# An antibody Fv against the SWIB/MDM2 domain of SNF12

The target is the SWIB/MDM2 domain of the SWI/SNF complex component SNF12 homolog from Dictyostelium discoideum.

Target sequence: HVPQKYKVLGGLSQLLNIHTDTKPRIILALWHYIKSNTLLDAETKKITCDENLKNIFSLEELQFNQIPQLLREHLSP

Starting Fv, numbered sequentially along each chain: VH: EVQLVQSGAEVKKPGASVKVSCKASGYTFTDYTMHWVRQAPGQGLEWIGGIVPILDLTFYRRKFQGRVTMTADTSTSTVYMELSSLRSEDTAVYYCARGSFDLGGALDYWGQGTLVTVSS VL: DVQVTQSPSSLSASVGDRVTITCRSSQSLQELFGENGLSWYLHKPGKAPQLLIYEISYRASGVPDRFSGSGSGTDFTLTISSLQPEDFATYYCQQADWLRLTFGQGTKVEIK

This is the structural model for those sequences.
Amino acid sequence: HVPQKYKVLGGLSQLLNIHTDTKPRIILALWHYIKSNTLLDAETKKITCDENLKNIFSLEELQFNQIPQLLREHLSP
Amino acid sequence: EVQLVQSGAEVKKPGASVKVSCKASGYTFTDYTMHWVRQAPGQGLEWIGGIVPILDLTFYRRKFQGRVTMTADTSTSTVYMELSSLRSEDTAVYYCARGSFDLGGALDYWGQGTLVTVSS
Amino acid sequence: DVQVTQSPSSLSASVGDRVTITCRSSQSLQELFGENGLSWYLHKPGKAPQLLIYEISYRASGVPDRFSGSGSGTDFTLTISSLQPEDFATYYCQQADWLRLTFGQGTKVEIK
């Protein structure tokens, strides 16, 4: 079984510097971005979007459990 | 080769705490999640919770919320689980297990297990 | 919380038998998400559990092709096409809801 690769769409591709990769690598890149920019409150599990993430996801904040759906909207098989 | 090596067996009295370690090797520690699962005598597998080491983000089964703490030390590739206010029903074998996003939440590698016995 | 129920709780079988174990979830897997998977494990006393099947139907590395998984929605099946002596064990299904996991209660497969 070979992992499915996805094209990363729009501004998310530029933010993560990824054109095509597997879903786990894309998720990990996003988690690194969130960590590096101190966007996550680990106690509440809320992510406060910076200007880049606001432009990409059109949200002021994210719940951690929203990440899978948001990524699906920005990935193409 | 991926290995998860756990600390040794523990005997505790009711009301005490136990801290079990799980040292990972053979893979990039921060690329995966780590989960804790236990099995009490005569019972099935029970998920306790997990940790996302890169984010230092923990998530626990409700039953254990308030009694369990999971931490990760990325410099030593080690995850810890501490369970407090122990009772006899906490007697079990405790396993750490690695989670991967490309396996749909499956646990592909498991530690050898740590027996924790709670007796008066 | 998602609840996961296996059937049967135990069964007796002989070497060479076809064995079918079912797993029912209280919530449908979210198909648009695909990452909420269902997996199957083998567990023998004194050993760590072993992953057999992930994402409903994919065999883990090194797992013999006599093991297969199927299903959709809330109903899932593990099939062992020809039971071998090393297959007498307890089997667990496990559902993932993103990062939260739930195990079924287990099915013990015993020698008849």
């Amino acid at each position: 079984h070979v992992p499915q690769k996805y094209k990363v769409l729009g501004g998310l591709s530029q933010l993560l510097n990824i054109h095509t990769d597997t879903k786990p690598r894309i998720i990990l890149a996003l988690w690194h971005y969130i960590k590096s920019n101190t966007l996550l409150d680990a106690e509440t599990k809320k992510i406060t979007c910076d200007e880049n993430l606001k432009n990409i996801f059109s949200l002021e904040e994210l719940q951690f459990n929203q990440i899978p759906q948001l990524l699906r909207e920005h990935l193409s098989p | 080769e991926v290995q998860l090596v756990q600390s040794g067996a523990e005997v505790k009295k009711p009301g005490a705490s136990v801290k079990v370690s799980c040292k990972a090797s053979g893979y990039t520690f921060t690329d995966y999640t780590m989960h804790w699962v236990r099995q009490a005598p005569g019972q099935g597998l029970e998920w306790i919770g997990g940790i996302v080491p890169i984010l230092d983000l923990t998530f626990y089964r409700r039953k254990f919320q308030g009694r369990v703490t999971m931490t990760a030390d990325t410099s030593t590739s080690t995850v810890y689980m501490e369970l407090s206010s122990l009772r006899s029903e906490d007697t079990a074998v405790y396993y750490c297990a690695r989670g991967s996003f490309d396996l749909g939440g499956a646990l592909d590698y498991w530690g050898q297990g740590t027996l924790v016995t709670v007796s008066s | 919380d998602v609840q996961v129920t296996q059937s049967p709780s135990s069964l007796s079988a002989s070497v060479g038998d076809r064995v079918t174990i079912t797993c029912r979830s209280s919530q449908s897997l979210q198909e648009l998400f695909g990452e909420n998977g269902l997996s199957w494990y083998l567990h023998k006393p004194g050993k760590a559990p072993q992953l057999l099947i992930y994402e409903i139907s994919y065999r883990a590395s090194g797992v013999p092709d006599r093991f297969s998984g199927s299903g959709s929605g809330t109903d899932f099946t593990l099939t062992i096409s020809s039971l071998q002596p090393e297959d007498f064990a307890t089997y667990y299904c496990q559902q993932a809801d993103w990062l939260r996991l739930t195990f079924g209660q287990g099915t013990k497969v015993e020698i008849k």

All structures and rankings here are computed rather than measured, so any statement about binding is a prediction.

## The helical face around target Trp31

The first variant combines heavy I54L with heavy D102Y and ranks slightly higher than the start, becoming the running best. Heavy Leu54 lies against target Trp31 and His32, as the isoleucine did. Heavy Tyr102 keeps the aspartate's contact with target Pro24, while heavy Asp31 loses its salt bridge to target Arg25. An aromatic ring may suit a proline better than a carboxylate does, but either replacement could account for the small gain.

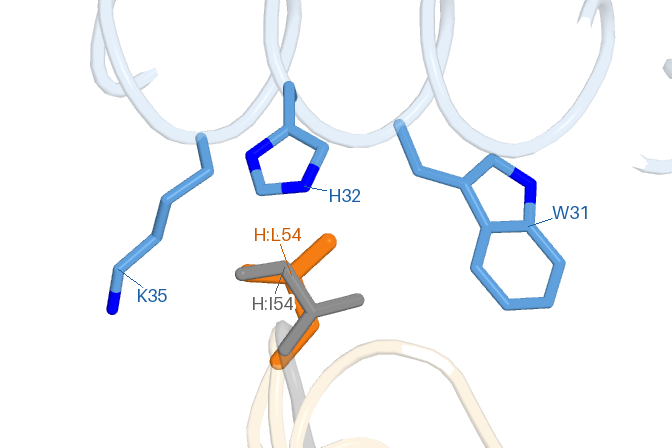
Heavy I54L beside target Trp31, His32 and Lys35, with the old side chain gray, the new one orange and target residues blue. Throughout, dashed lines are the polar contacts of just the one model drawn; only those that persist from model to model count as bonds in the text.

Light F33L ranks lower than the running best. The phenylalanine rests on target Lys23 and Ile27, whereas the leucine meets target Gln69 and makes a backbone hydrogen bond to Arg72. Heavy Leu55 also loses target Lys35 and Leu40, which suggests that removing the ring changes how the whole Fv sits.

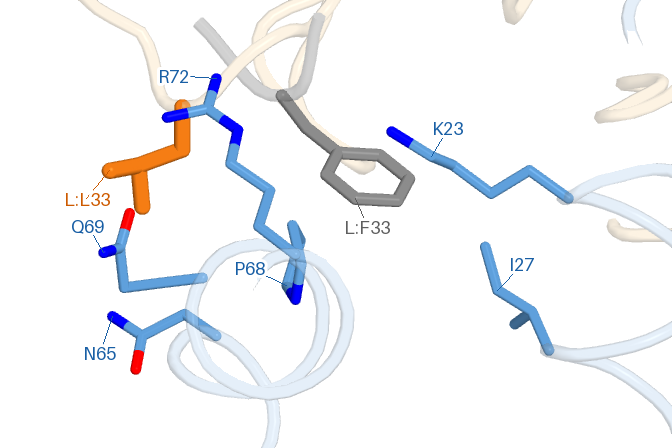
Light F33L among target Lys23, Ile27, Gln69 and Arg72.

With heavy V52I, the design ranks higher, and the replacement is carried forward. Valine reaches only target Trp31, while isoleucine touches both Trp31 and Phe64. The added methylene probably fills nonpolar space beside these rings without changing the branching near the backbone.

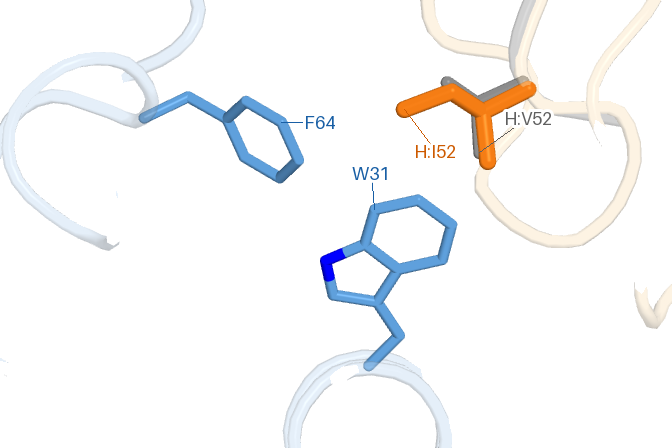
Heavy V52I with target Trp31 and Phe64.

Pairing heavy D31V with light W98L gives a variant that ranks far lower. Heavy position 31 touches target Leu28 either way. Light Trp98, however, spans target Ile27, Trp31, Phe64, Ile67 and Pro68, and the leucine reaches only Asn65 and Pro68. Losing the broad indole surface is the likelier cause, although the pair does not isolate it.

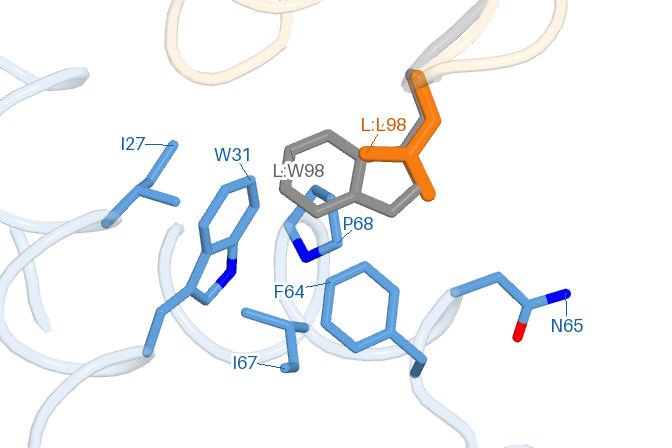
Light W98L with target Ile27, Trp31, Phe64, Asn65 and Pro68.

The next variant carries heavy L54I, T58A and Y102D with light Q30L, and it ranks lower. Heavy Ile54 keeps target Trp31 and His32, and heavy Ala58 keeps the backbone hydrogen bond to target Lys45. Heavy Asp102 touches target Pro3 and Pro24 where the tyrosine covered Pro24 and Arg25. Light Leu30 gives up a backbone hydrogen bond to target Arg72. The drop fits with undoing the first variant's replacements, but the others may contribute.

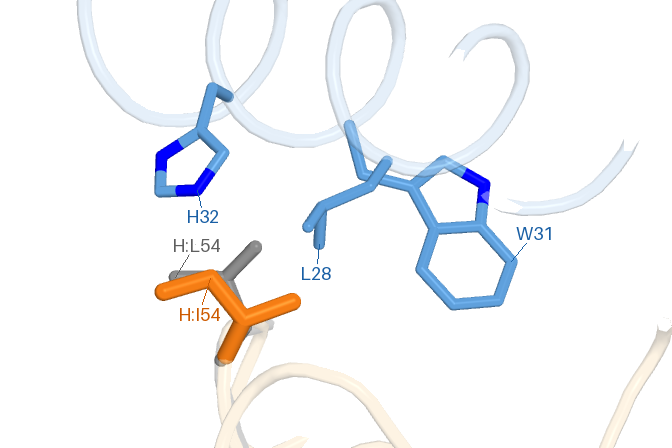
Heavy L54I next to target Leu28, Trp31 and His32.

## Around target Lys23, Pro24 and His1

On its own, light E31D probably ranks lower. The glutamate only grazes target Arg72, while the shorter aspartate forms a salt bridge with target Lys23. Meanwhile light Trp98 loses target Trp31, which may offset whatever the new charge pair offers.

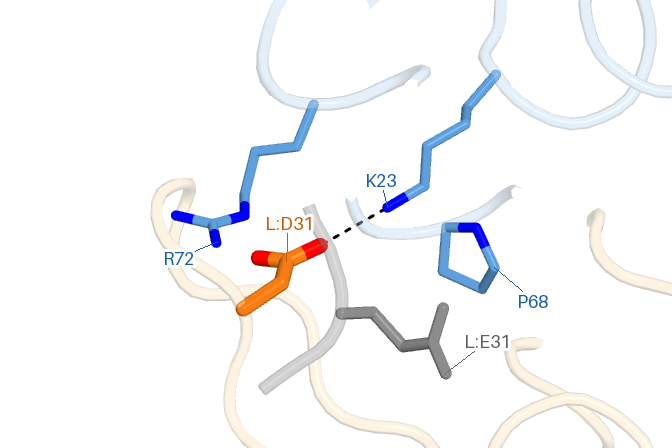
Light E31D with target Lys23, Pro68 and Arg72.

Heavy G99D and F101L together leave the ranking about level, so the running best stands. Heavy position 99 has no lasting target contact as glycine or aspartate. Heavy Leu101 keeps target Pro24 and Ile27 but lacks the phenylalanine's contact with Trp31. A smaller hydrophobic side chain seems adequate here.

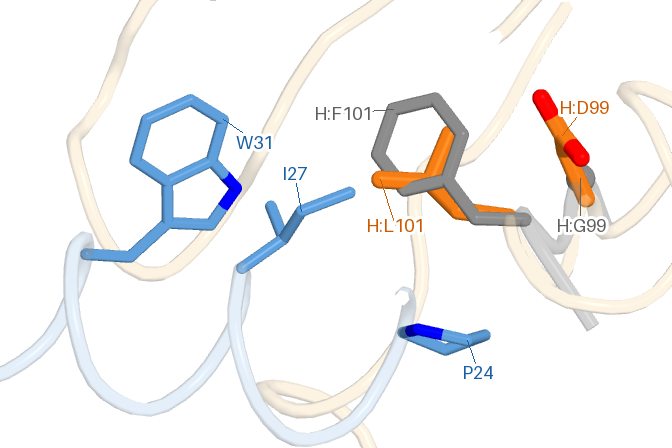
Heavy F101L and G99D, shown with target Pro24, Ile27 and Trp31.

Light E55Q also ranks about the same and is not kept. Both side chains merely brush target His1, so the charge at this peripheral position appears to matter little.

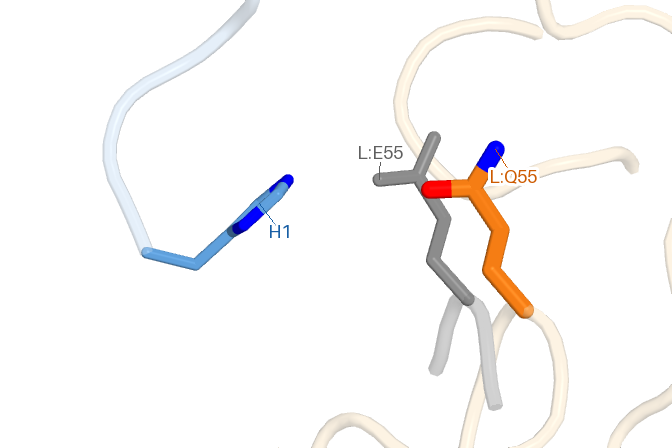
Light E55Q near target His1.

## Target Phe64 and the lysines on either side

A variant with heavy I52L, L54I and T58A plus light R100T probably ranks lower. Heavy Leu52 still meets target Trp31 and Phe64, heavy Ile54 adds target Lys35, and heavy Ala58 retains its backbone bond to target Lys45. Light Thr100 removes a positive charge near that same lysine, which ought to help. But heavy Leu55 loses target Phe64 and heavy Leu57 loses target Ala42, so the altered branching may seat CDR-H2 less well.

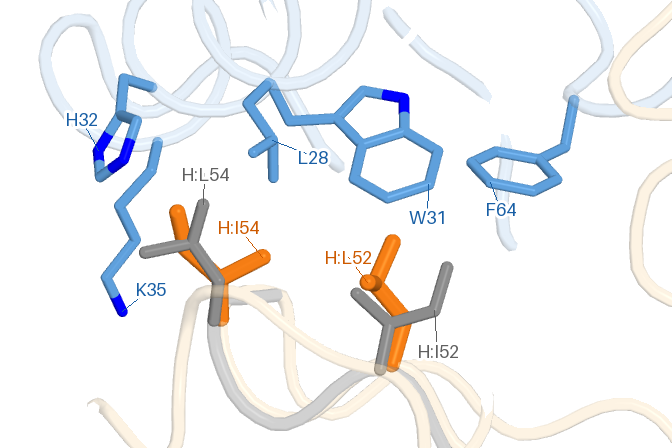
Heavy L54I and I52L with target Trp31, His32, Lys35 and Phe64.

Heavy F59D with light F33V ranks lower. Heavy position 59 exchanges ring contact with target Phe64 for a salt bridge to target Lys45. Light Phe33 only skims target Arg72 and Leu75 in the current running best, and the valine is similarly loose near target Asn65, Gln66, Pro68 and Gln69. Heavy Phe101 also loses target Ile27, and light Trp98 loses target Ile67. The salt bridge apparently does not repay the lost nonpolar contact.

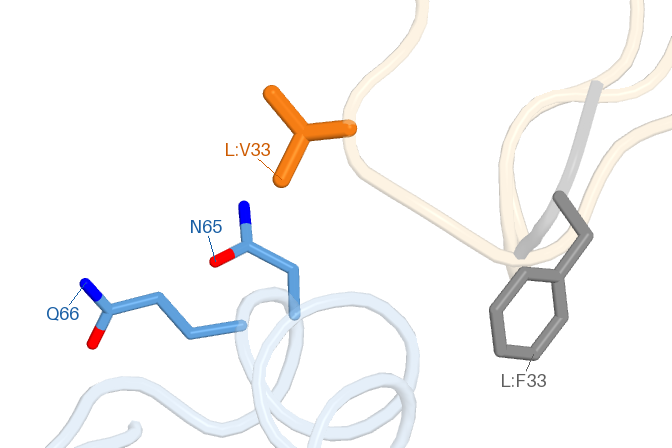
Light F33V near target Asn65 and Gln66, with the old binder laid onto the new pose.

Combining heavy L55I and Y102D sends the ranking far lower. Heavy Leu55 touches target Trp31, Lys35, Leu40 and Phe64, and the isoleucine no longer reaches Leu40. Heavy Asp102 hardly meets target Thr22 and Pro24, where the tyrosine lay on Pro24 and Arg25. The backbone bond from heavy Thr58 to target Lys45 disappears too. Branching nearer the backbone may disturb CDR-H2, though that cannot be separated from losing the tyrosine.

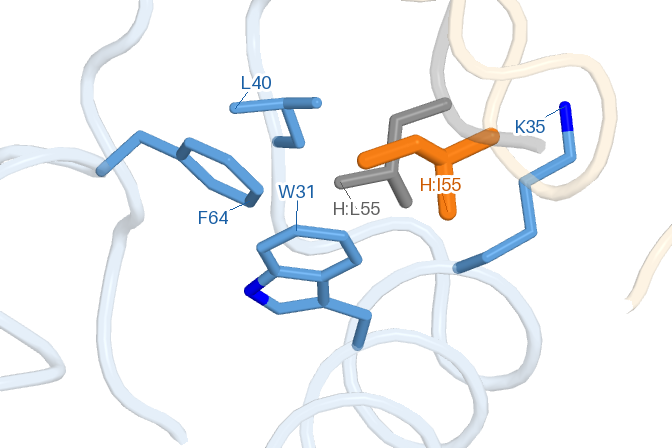
Heavy L55I among target Trp31, Lys35, Leu40 and Phe64.

The single replacement light E35Q ranks lower. The glutamate makes a salt bridge with target Lys23 and a hydrogen bond to target Tyr6. Glutamine makes neither and just grazes target Ile27. Since the side chains are almost the same size, the negative charge is probably what counts.

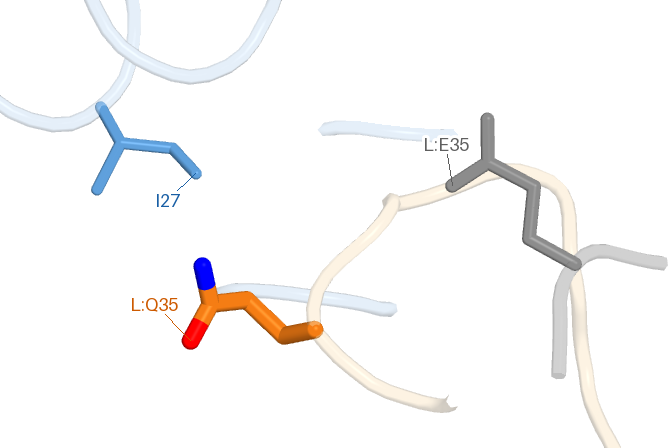
Light E35Q near target Ile27, with the old binder superimposed on the new pose.

Heavy T58A and F101L, joined by light E31D and R100T, rank higher and become part of the running best. Heavy Ala58 preserves the backbone bond to target Lys45, and heavy Leu101 covers target Pro24, Ile27 and Trp31 as the phenylalanine did. Light Asp31 trades a glancing contact with target Arg72 for a salt bridge to Lys23. Light Thr100 makes no steady contact but removes the arginine's like charge beside target Lys45. Elsewhere, light Leu32 gains target Pro68 and a backbone bond to Arg72, and light Tyr58 gains a hydrogen bond to target His1.

Each of these replacements has already appeared in a variant that did not rank higher. The benefit therefore seems to depend on the combination, perhaps through better charge matching with the hydrophobic contacts largely intact.

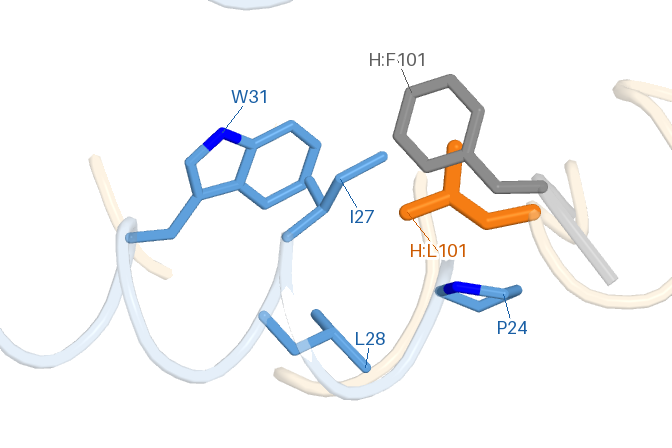
Heavy F101L with target Pro24, Ile27, Leu28 and Trp31.

## From target Tyr6 and Arg72 across to Trp31

Against this running best, heavy L54E with light F33W ranks lower. Heavy Glu54 stays on target Trp31 and hydrogen bonds to His32, but lacks the leucine's backbone bond to Lys35. Light Phe33 now nestles among target Tyr6, Lys23, Leu71, Arg72 and Leu75; tryptophan gains Ile27 while losing Leu71 and Arg72. Light Asp31 and Glu35 both lose their salt bridges to target Lys23. The larger ring may rearrange CDR-L1, and a charge beside target Trp31 may carry its own cost.

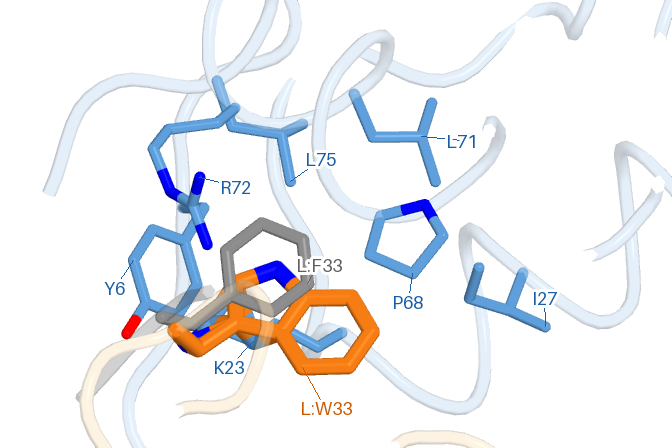
Light F33W among target Tyr6, Lys23, Ile27, Leu71, Arg72 and Leu75.

The variant bearing light D31W, L32K, Y58S and W98N ranks far lower. Light Trp31 lies against target Lys23 and Pro68 but cannot make the aspartate's salt bridge. Light Lys32 loses target Pro68 and Gln69 and puts a positive charge next to Arg72. Light Ser58 lets go of target His1. Light Asn98 touches only target Asn65, leaving the patch of Ile27, Trp31, Phe64 and Pro68 that the tryptophan covered. All of these changes could plausibly contribute.

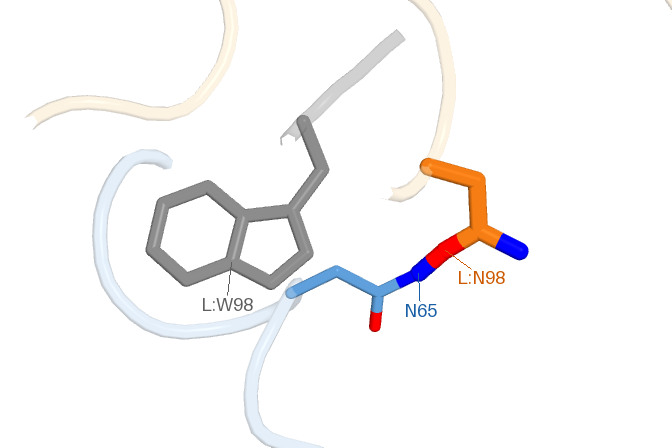
Light W98N beside target Asn65, with the old binder overlaid on the new pose.

Taken alone, light Y58S ranks lower. The tyrosine both rests against target His1 and hydrogen bonds to it, while serine scarcely reaches it. This edge contact appears useful, although His1 begins the modelled sequence and may sit differently in the full protein.

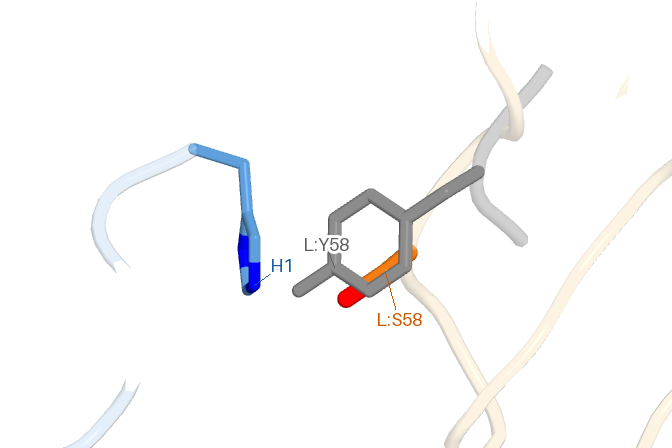
Light Y58S beside target His1.

Heavy I52L with heavy G99L ranks about level and is not carried forward. Heavy Leu52 keeps the isoleucine's contacts with target Trp31 and Phe64, and heavy position 99 again has no steady partner. Leucine thus seems tolerable at heavy 52, at least in this pairing.

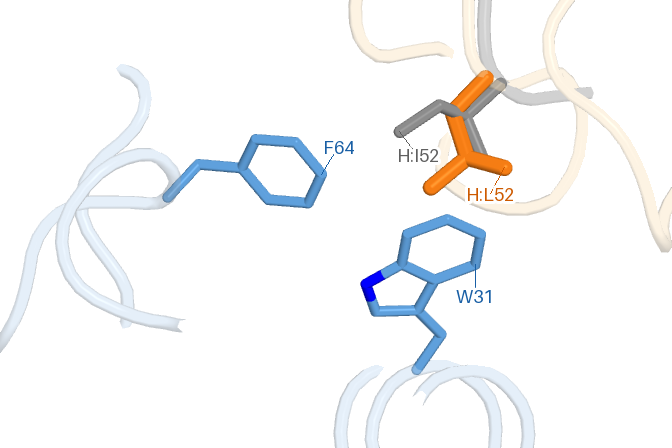
Heavy I52L with target Trp31 and Phe64.

Heavy D31I together with light L32D, F33Q and L99V ranks lower. Heavy Ile31 makes fuller contact with target Leu28. Light Asp32 gains a salt bridge to target Arg72 but loses Pro68 and Gln69. Light Gln33 hydrogen bonds to target Tyr6 and Lys23 while giving up Leu71, Arg72 and Leu75, and light Val99 keeps target Phe64 but not Trp31. Light Glu35 also loses its salt bridge to target Lys23. The new polar contacts seem a poor exchange, though no single replacement can be blamed.

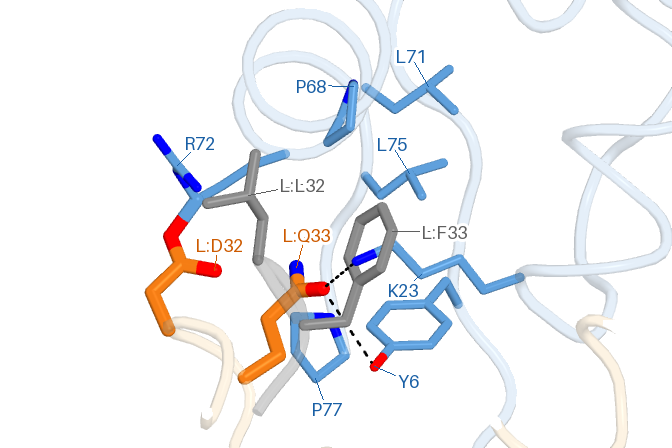
Light F33Q and L32D with target Tyr6, Lys23, Pro68, Leu71, Arg72 and Leu75.

## The interface as a whole

The best design overall carries heavy V52I, I54L, T58A, F101L and D102Y with light E31D and R100T. It ranks far higher than the start, and its interface is predicted with confidence.

Final sequence: VH: EVQLVQSGAEVKKPGASVKVSCKASGYTFTDYTMHWVRQAPGQGLEWIGGIIPLLDLAFYRRKFQGRVTMTADTSTSTVYMELSSLRSEDTAVYYCARGSLYLGGALDYWGQGTLVTVSS VL: DVQVTQSPSSLSASVGDRVTITCRSSQSLQDLFGENGLSWYLHKPGKAPQLLIYEISYRASGVPDRFSGSGSGTDFTLTISSLQPEDFATYYCQQADWLTLTFGQGTKVEIK

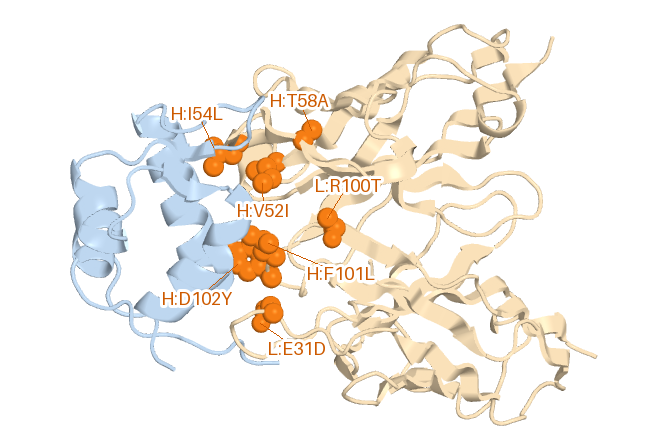
The whole final complex, with the target pale blue, the binder pale orange and side chains that differ from the start as orange spheres.

The predictions favor broad hydrophobic cover of target Trp31 and Phe64 and their neighbours. On the heavy chain, that means isoleucine or perhaps leucine at 52, with leucines at 54, 55 and 57. On the light chain, it means tryptophan at 98 beside leucine at 99. Around target Pro24, they favor leucine or phenylalanine at heavy 101 and probably tyrosine over aspartate at heavy 102. Heavy 58 holds target Lys45 through its backbone, so alanine can serve.

Toward the edges, the predictions favor phenylalanine at light 33, leucine at light 32 and tyrosine at light 58. Target Lys23 is best met by glutamate at light 35, joined in the final combination by aspartate at light 31. Heavy 99 and light 55 appear indifferent to the replacements tried.

The models argue against shrinking light Trp98 or Tyr58, replacing light Phe33 and neutralizing light Glu35. Less directly, they disfavor isoleucine at heavy 55 and positive charges beside target Lys45 or Arg72. A new salt bridge is no assurance of better predicted binding, especially when hydrophobic contact is lost along the way.